# Fitting an antibody to the surface of TusC

The antibody Fv studied here covers a largely helical surface of TusC, a protein from Yersinia pestis, where nonpolar side chains are bordered by loops carrying acidic residues. All structures and outcomes come from computed predictions, not measurements.

Target sequence: MARKRIAFIFTQGPHGSSAGREGLDALLATSALSEDIGVFFISDGVLQLLPQQQPEKILARNYIATFGVLPLYDVENCYLCERSLQQRGLSKMADWILDVTVLSPADLRRELGTYDVVLTF

Starting design: VH: QITLKESGPTLVKPTQTLTLTCTFSGFSLNTIGINLSWIRQPPGKALEWLASIRGSDRKKNNPSLKSRLTVTKDTSKNQVVLTMTNMDPVDTATYYCARLLISEEMLGAFDIWGQGTLVTVSS VL: DIQMTQSPSSLSTSVGDRVTITCRASQDIYMFLAWYQQKPGKAPKLLIYAADSLHSGVASRFSGSGSGTDFTFTISSLQPEDVATYFCQQSLKYPLTFGQGTKLEIK

Predicted starting complex, target first:
């Protein structure tokens, strides 16, 4: 049987919202059920992947989602929206905590079209 | 009580296939964030991660050993099996089964290890 | 692959001394680092996870610090039962890799 392909879209930043943590929890639970997973960071969601060495960030890591664990869960299809980076003055060559593929909005829509289920956080 | 125990041959000849079994108890491989892994240590040398398997049957092999490694599981027996083909004297090592915990807190660590089994590859 | 390099490769010191072992990653691994103790003829035992967090049941004289590429493991007051080889391990990405080890002995 073919596995379902499930897309997780993150649209909110790491601070002031639990959406990132809730989405990561759902994503990790889904990975335990043998589903193929794609992860998409759009709008403020691109901020979820910026590593920070601030003491307050480290102290809050259980509160703020730590996407750096995804490779050990075999979640490797991770995408950033190029336009969302441009709108925030971020380089696509920034030091991301994950290996990511930066896609234009058009390519991102095309990639999302390959998924059977799409969940947004 | 969580336990892991390696079993299999302690002596193999060059070119033979090694099969090792890890029998575990006290936890479920289906728990989120749990992998069972094989790690080896040649005498006096560093530990080398070989392979991991999860309850979803997702597997990861060390690319330095490429297609020589196969890892499978039998959840009804609480067993994970490592198969390693074309053994060579340089593969002589103690082979460990270990549980990898992955979470936002642990960030990935081997919290429980089996006692290990020494496998000698000699003609 | 992420290479892990430990220093020193061996260390001989006295009971009660402070012991410091360092581990360097070939690239930024943030806090994705663990420390293990291995006594002769025994399997490794987890001491420290996430660079600085003490594993359950581990004596408080053990500690870890650092982030990024440079990490430090410390025994605040060496005890006779601490004679062992100590390893670091990165958990940021596969293949999971270990440092070559530091053999700790008592004079």
């Amino acid at each position: 049987m073919a596995r379902k392909r499930i897309a997780f879209i993150f649209t909110q930043g790491p601070h002031g919202s639990s959406a990132g943590r809730e989405g990561l929890d759902a994503l990790l639970a889904t990975s335990a059920l043998s589903e193929d997973i794609g992860v998409f960071f759009i709008s403020d969601g691109v901020l979820q992947l910026l590593p920070q060495q601030q003491p307050e960030k480290i102290l809050a890591r259980n509160y703020i989602a730590t996407f750096g664990v995804l490779p050990l869960y075999d979640v490797e299809n991770c995408y950033l929206c190029e336009r969302s980076l441009q709108q925030r003055g971020l380089s696509k060559m920034a030091d991301w905590i994950l290996d990511v593929t930066v896609l234009s909005p058009a390519d991102l829509r095309r990639e999302l079209g390959t998924y059977d289920v799409v969940l947004t956080f | 009580q969580i336990t892991l125990k390696e079993s299999g041959p302690t002596l193999v000849k060059p070119t033979q296939t090694l099969t090792l079994t890890c029998t575990f108890s006290g936890f479920s491989l289906n728990t989120i964030g749990i992998n069972l892994s094989w790690i080896r240590q040649p005498p006096g040398k560093a530990l080398e991660w070989l392979a991991s398997i999860r309850g979803s049957d997702r597997k990861k092999n060390n690319p330095s050993l490429k297609s020589r490694l196969t890892v499978t599981k039998d959840t009804s027996k609480n067993q994970v099996v490592l198969t390693m083909t074309n053994m060579d004297p340089v593969d002589t090592a103690t082979y460990y089964c270990a549980r990898l915990l992955i979470s936002e807190e642990m960030l990935g660590a081997f919290d429980i290890w089996g006692q290990g089994t020494l496998v000698t590859v000699s003609s | 692959d992420i290479q892990m390099t430990q220093s020193p490769s061996s260390l001989s010191t006295s009971v009660g001394d402070r012991v410091t072992i360092t581990c360097r990653a070939s690239q930024d691994i943030y806090m994705f680092l663990a420390w293990y103790q291995q006594k002769p003829g025994k399997a490794p035992k987890l001491l420290i996870y996430a660079a600085d967090s003490l594993h359950s049941g581990v004596a408080s004289r053990f500690s870890g610090s650092g982030s990024g590429t440079d990490f430090t493991f410390t025994i605040s007051s060496l005890q006779p039962e601490d004679v062992a080889t100590y390893f670091c391990q990165q958990s940021l990405k596969y293949p999971l890799t270990f440092g070559q080890g530091t053999k700790l002995e008592i004079k």

Residues are numbered sequentially along each chain. Each variant is built on the current lead, initially the starting design, and compared with it.

## The helical patch and its borders

Q: Is the predicted effect of heavy-chain Ser56Asn/light-chain Phe32Tyr on affinity positive, negative, or null?

A: Essentially null, so the starting design stays. Tyr32 keeps the ring's contact with target Gly68 and Val69 and adds hydrogen bonds to the nearby backbone, while Asn56 adds one to target Ser31. These extra bonds bring no evident benefit.

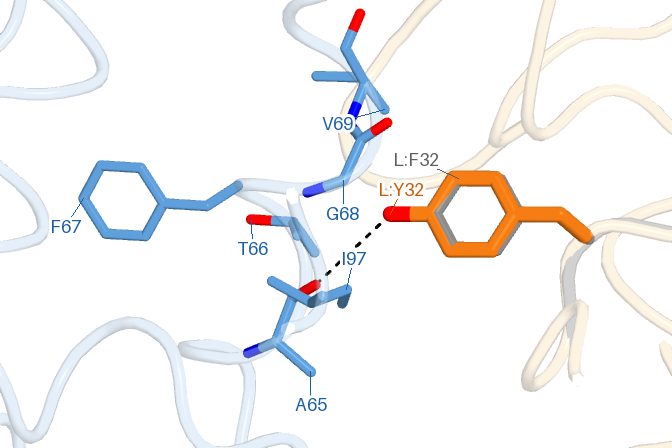
Light-chain Phe32Tyr is shown with the old side chain gray, the new one orange, and target residues including Ala65, Gly68 and Val69 blue. Each close-up shows one of several predicted models, with close polar atoms joined by dashes; the text follows the consensus of the predictions, so the two can differ.

Q: Does binding get worse or better with heavy-chain Arg54Leu/Ile102Phe?

A: Far worse, by prediction, and both are dropped. In the current lead, Arg54 pairs with target Asp74 and Ile102 nestles against target Val69, Leu72 and Tyr73. The variant cannot be placed reliably on TusC, so lost charge pairing and crowding are only possible explanations.

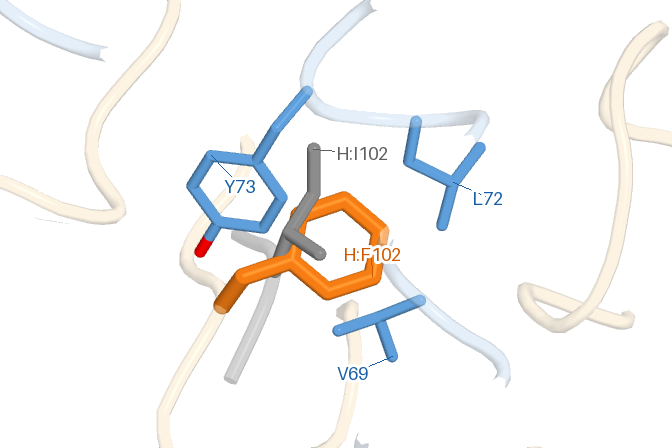
Heavy-chain Ile102Phe is shown with target Val69, Leu72 and Tyr73.

Q: Which bin suits heavy-chain Ser56Asn/Ile102Val: stronger binder, weaker binder, or no change?

A: A slightly stronger predicted binder, which becomes the current lead. The smaller Val102 preserves isoleucine's contacts, including the backbone hydrogen bond to target Tyr73. Position 56 trades target Ser34 for backbone bonds at Ser31 and Leu33. Neither change can be credited alone.

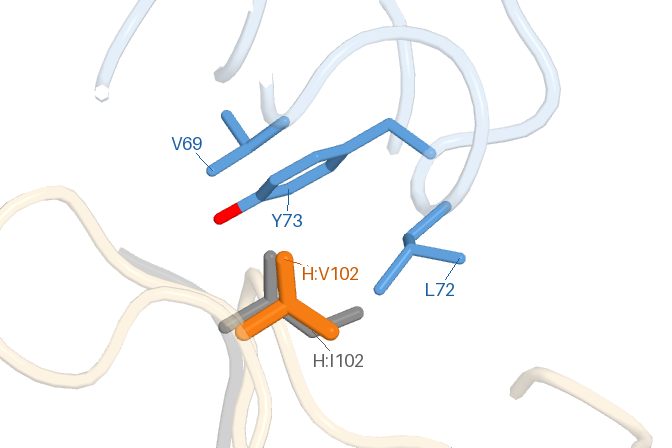
Heavy-chain Ile102Val appears beside target Val69, Leu72 and Tyr73.

Q: Is the effect of heavy-chain Ile32Leu/light-chain Leu92Lys positive, negative, or null?

A: Positive for predicted affinity, and both carry forward. Leu32 stays against target Tyr73 and exchanges Ala29 for Leu28 and Ala32. Where Leu92 only grazed the surface, Lys92 lies along target Ile97 and hydrogen-bonds to its backbone. Either adjustment could account for the gain.

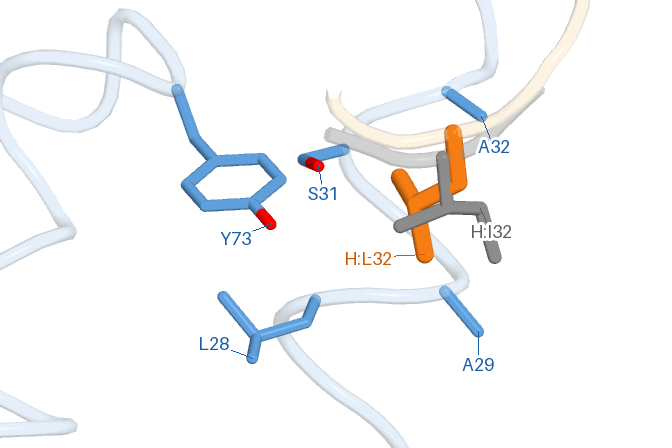
Heavy-chain Ile32Leu is drawn with target Leu28, Ala29, Ala32 and Tyr73.

Q: Does heavy-chain Val102Ile/light-chain Met31Ala make binding worse or better?

A: Most likely neither, according to the model, so the current lead stands. Ile102 meets target Leu72 and Tyr73 just as valine does, suggesting that either fits. Light-chain position 31 swaps a glancing contact with target Arg61 for contact with Leu59.

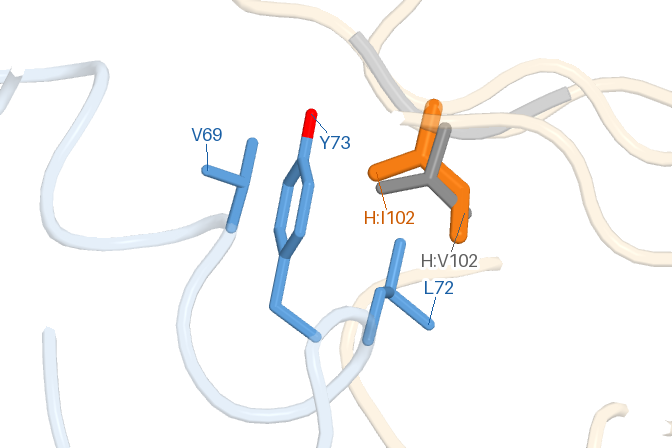
Heavy-chain Val102Ile is shown near target Val69, Leu72 and Tyr73.

Q: Does light-chain Phe32Tyr alone give a stronger binder, a weaker binder, or no change?

A: A stronger binder in the prediction, and the new current lead. The ring still covers target Gly68 and Val69, but now also meets Ala65 and Ile97, with a hydrogen bond to the Ala65 backbone. The hydroxyl plausibly anchors it. Since this change appeared in an earlier neutral pair, its benefit seems to depend on context.

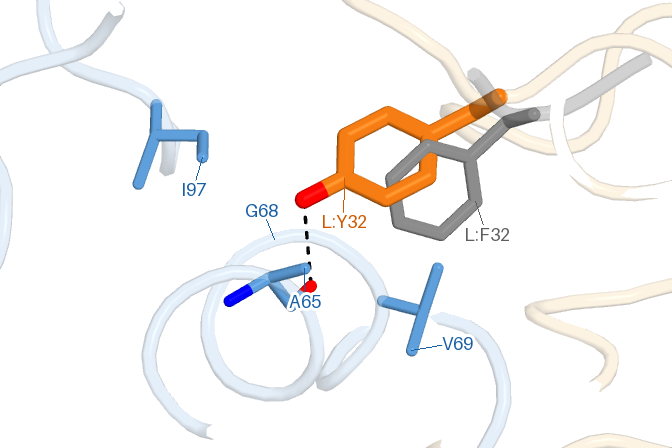
Light-chain Phe32Tyr appears with target Ala65, Gly68, Val69 and Ile97.

## Around target Val69, Leu72 and Tyr73

Q: Is the effect of heavy-chain Leu107Trp/light-chain Tyr94Val on modelled affinity positive, negative, or null?

A: Negative, and neither is kept. Trp107 retains leucine's contacts with target Ala65 and Val69 and adds Asn62, but Val94 scarcely reaches target Leu72, where tyrosine rested. Losing that aromatic cover may be the cost, though tryptophan's bulk could also contribute.

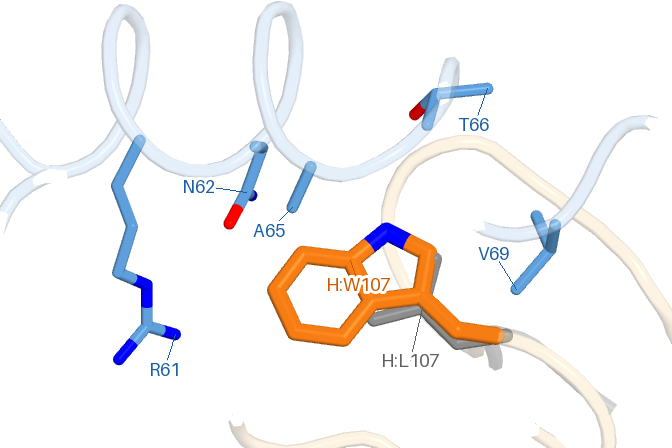
Heavy-chain Leu107Trp is drawn with target Asn62, Ala65 and Val69.

Q: Is binding worse or better with heavy-chain Val102Thr/light-chain Tyr32Phe?

A: Predicted binding is about the same, so the current lead stays. Thr102 gives up target Val69 but adds a hydrogen bond to Tyr73. Phe32 loses the bond to target Ala65 and contact with Ile97. A gain might offset a loss here, but the pair cannot show that.

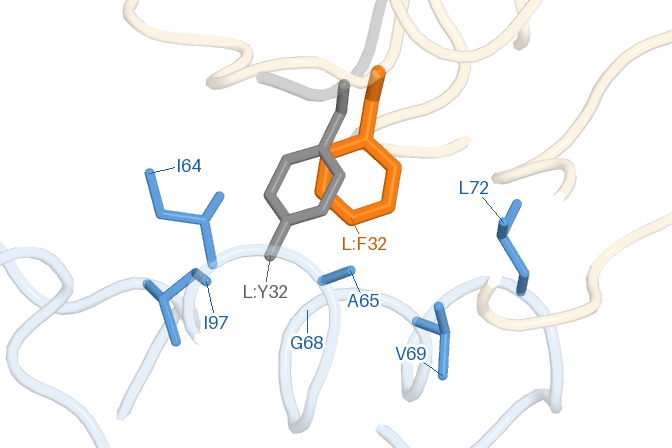
Light-chain Tyr32Phe is shown with target Ala65, Gly68, Val69 and Ile97.

Q: Where does heavy-chain Asn35Arg belong: stronger binder, weaker binder, or no change?

A: Weaker binder, as computed, and it is set aside. Asn35 hardly meets target Leu72, whereas arginine bonds to that backbone and leans on Tyr73. Meanwhile, heavy-chain Asn56, Glu104 and Leu107 lose contacts, so accommodating the long, charged side chain may disturb the wider fit.

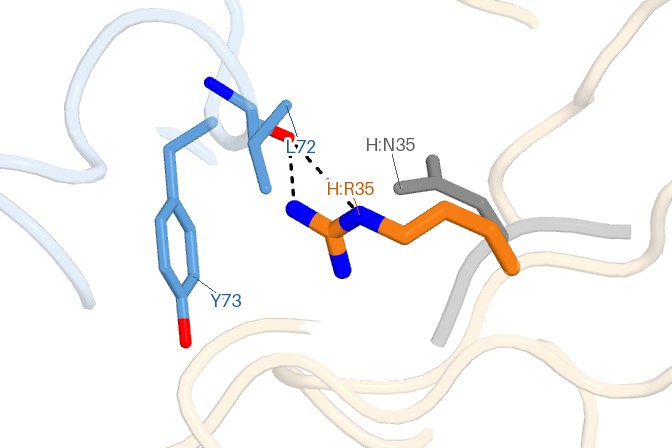
Heavy-chain Asn35Arg appears beside target Leu72 and Tyr73.

## The polar rim and neighbouring helices

Q: Is the effect of heavy-chain Arg58Asn/light-chain Ser53Gln positive, negative, or null?

A: Roughly null for predicted affinity, and neither is adopted. Asn58 loses arginine's salt bridge to target Asp36, but removes a positive charge near Arg3 and hydrogen-bonds to Asp74. Gln53 loses serine's bond to target Arg61. These trades may balance out.

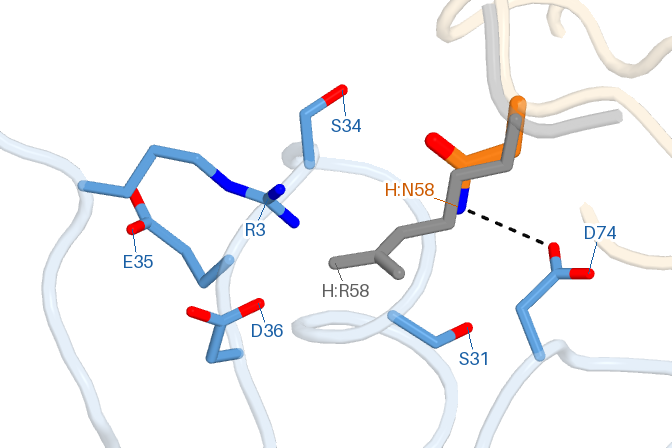
Heavy-chain Arg58Asn is drawn with target Arg3, Glu35, Asp36 and Asp74.

Q: Does binding get worse or better with heavy-chain Leu32Ile/light-chain Tyr32Phe?

A: Worse, the model predicts, so the current lead remains. Heavy-chain Ile32 shifts from target Leu28 and Tyr73 to Ala29 and Ala32, while light-chain Phe32 lacks the hydroxyl that bonded to target Ala65. Both could loosen the fit, and their shares are unresolved.

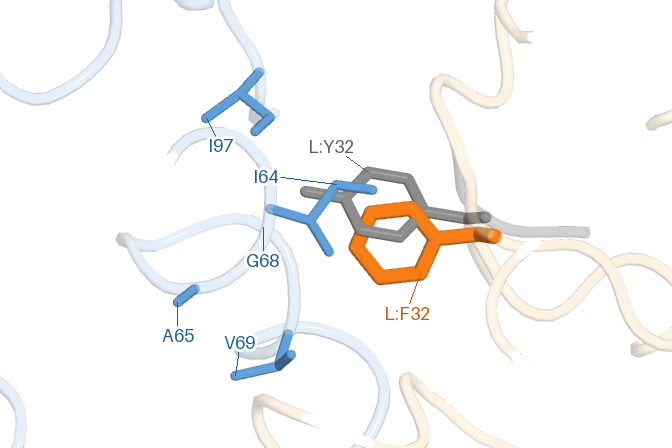
Light-chain Tyr32Phe is shown near target Ile64, Ala65, Gly68 and Val69.

Q: Does heavy-chain Arg54Thr/light-chain Tyr94Met give a stronger binder, a weaker binder, or no change?

A: A weaker predicted binder, which is not kept. Arg54 hydrogen-bonds to target Ser31 and Tyr73 and forms a salt bridge with Asp74, whereas the short threonine makes no lasting contact. Met94 still rests on target Leu72, making arginine's loss the likelier, though unproven, cause.

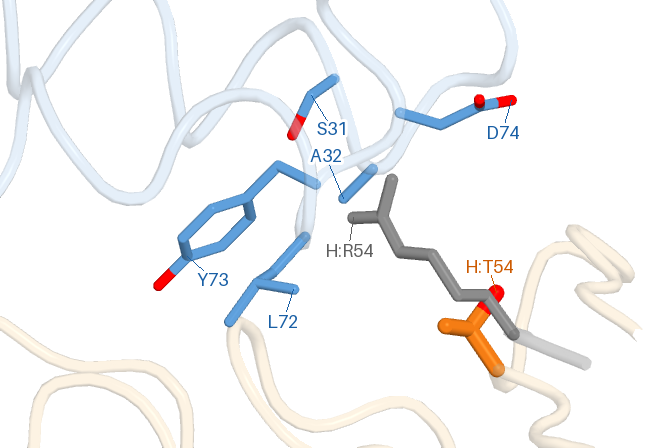
Heavy-chain Arg54Thr appears with target Ser31, Tyr73 and Asp74.

Q: Is the computed effect of heavy-chain Leu32Phe/Ser103Phe on affinity positive, negative, or null?

A: Strongly negative, and both are discarded. Leu32 sits against target Leu28 and Tyr73, but Phe32 only skims Leu28 and Ala32. Phe103 reaches target Arg61 and makes a backbone bond to Tyr73, which serine merely brushed. Heavy-chain Val102 also loses target Val69, suggesting that the added bulk unsettles the interface.

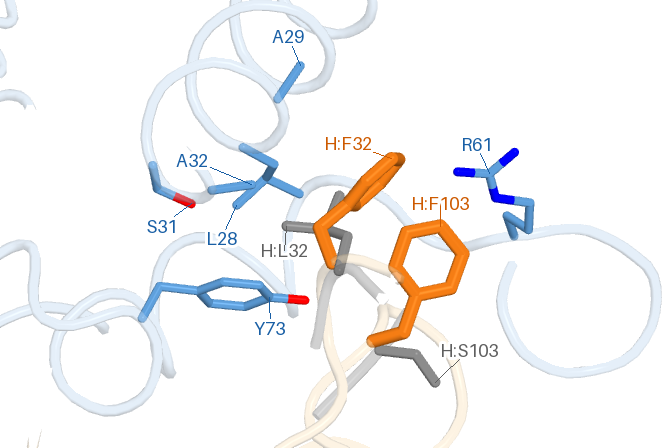
Heavy-chain Leu32Phe/Ser103Phe is drawn with target Leu28, Ala32, Arg61 and Tyr73.

## The acidic loops

Q: Does heavy-chain Leu32Ile/Arg58Glu make binding worse or better?

A: Neither is expected, and the current lead holds. Glu58 turns repulsion from target Arg3 into a salt bridge, but forfeits the bridge to Asp36 and sits near the similarly charged Asp74. This mixed patch seems to suit either charge only partly. Ile32 keeps target Leu28 and trades Tyr73 for Ala29.

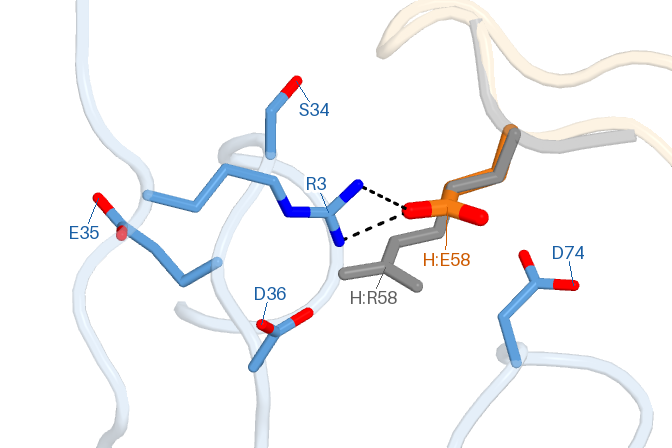
Heavy-chain Arg58Glu is shown with target Arg3, Asp36 and Asp74.

Q: Which bin suits light-chain Tyr30Val: stronger binder, weaker binder, or no change?

A: No appreciable predicted change, so tyrosine stays. Valine keeps target Ile97 but loses Pro51 and the hydrogen bonds to Asp95 and Trp96. Those contacts may matter little, or new ones from light-chain Met31 to target Ile58 and Ala60 may compensate.

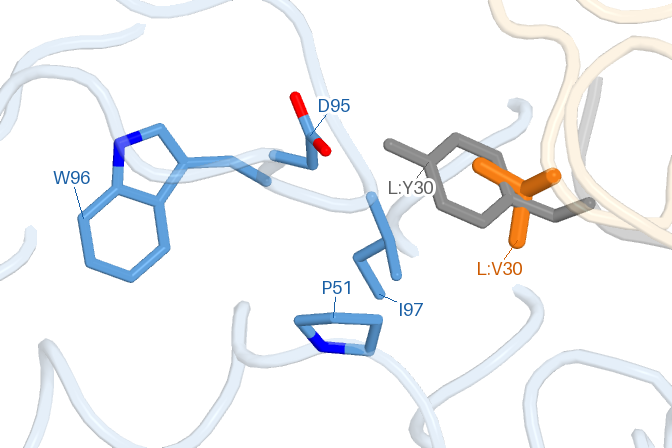
Light-chain Tyr30Val appears beside target Pro51, Asp95, Trp96 and Ile97.

Q: Is the effect of heavy-chain Lys60Arg on predicted affinity positive, negative, or null?

A: About null, and lysine is retained. Lysine forms a salt bridge with target Glu76, while arginine reaches Asp74 as well. A positive charge of either shape appears to serve.

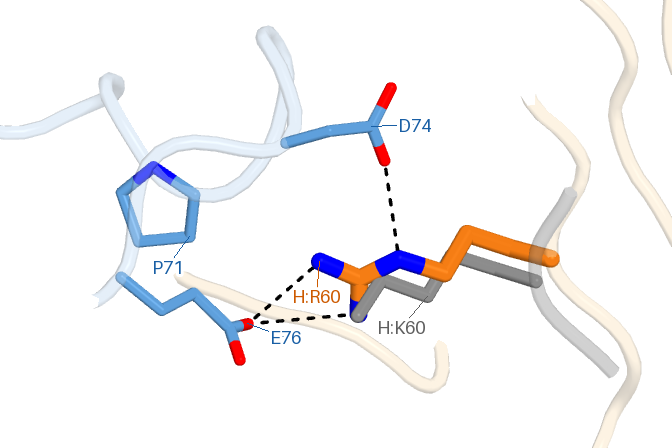
Heavy-chain Lys60Arg is drawn with target Pro71, Asp74 and Glu76.

## The whole interface

The best design combines heavy-chain Ile32Leu/Ser56Asn/Ile102Val with light-chain Phe32Tyr/Leu92Lys. It is predicted to bind far better than the start, with a confidently modelled interface.

Final design: VH: QITLKESGPTLVKPTQTLTLTCTFSGFSLNTLGINLSWIRQPPGKALEWLASIRGNDRKKNNPSLKSRLTVTKDTSKNQVVLTMTNMDPVDTATYYCARLLVSEEMLGAFDIWGQGTLVTVSS VL: DIQMTQSPSSLSTSVGDRVTITCRASQDIYMYLAWYQQKPGKAPKLLIYAADSLHSGVASRFSGSGSGTDFTFTISSLQPEDVATYFCQQSKKYPLTFGQGTKLEIK

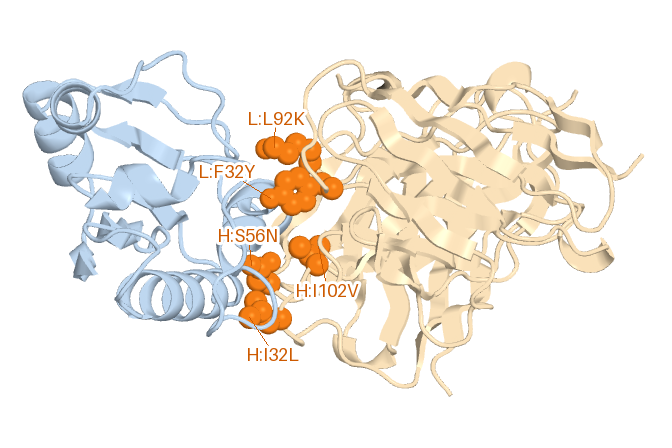
The final complex shows the target in pale blue and the binder in pale orange, with side chains that differ from the start as orange spheres.

The predictions favor moderately sized side chains over the target's nonpolar centre. These include leucine at heavy-chain 32 against target Leu28 and Tyr73, and valine or a similar branched residue at heavy-chain 102 against target Leu72 and Tyr73. They also favor keeping heavy-chain Leu107 and light-chain Tyr94 over target Val69 and Leu72.

Around that centre, they favor side chains that bond to the target's backbone. Light-chain Tyr32, reaching target Ala65, is the only change shown to help alone. Heavy-chain Asn56 and light-chain Lys92 have support only from paired changes, as does keeping heavy-chain Arg54 opposite target Asp74. The rim is more forgiving, with alternatives tolerated at heavy-chain 58 and 60 and light-chain 30, 31 and 53.

The predictions argue against replacing heavy-chain Arg54 or light-chain Tyr94, putting arginine at heavy-chain 35, or adding large aromatics at heavy-chain 32, 102, 103 or 107. Of these warnings, only the one for position 35 rests on a change tested alone.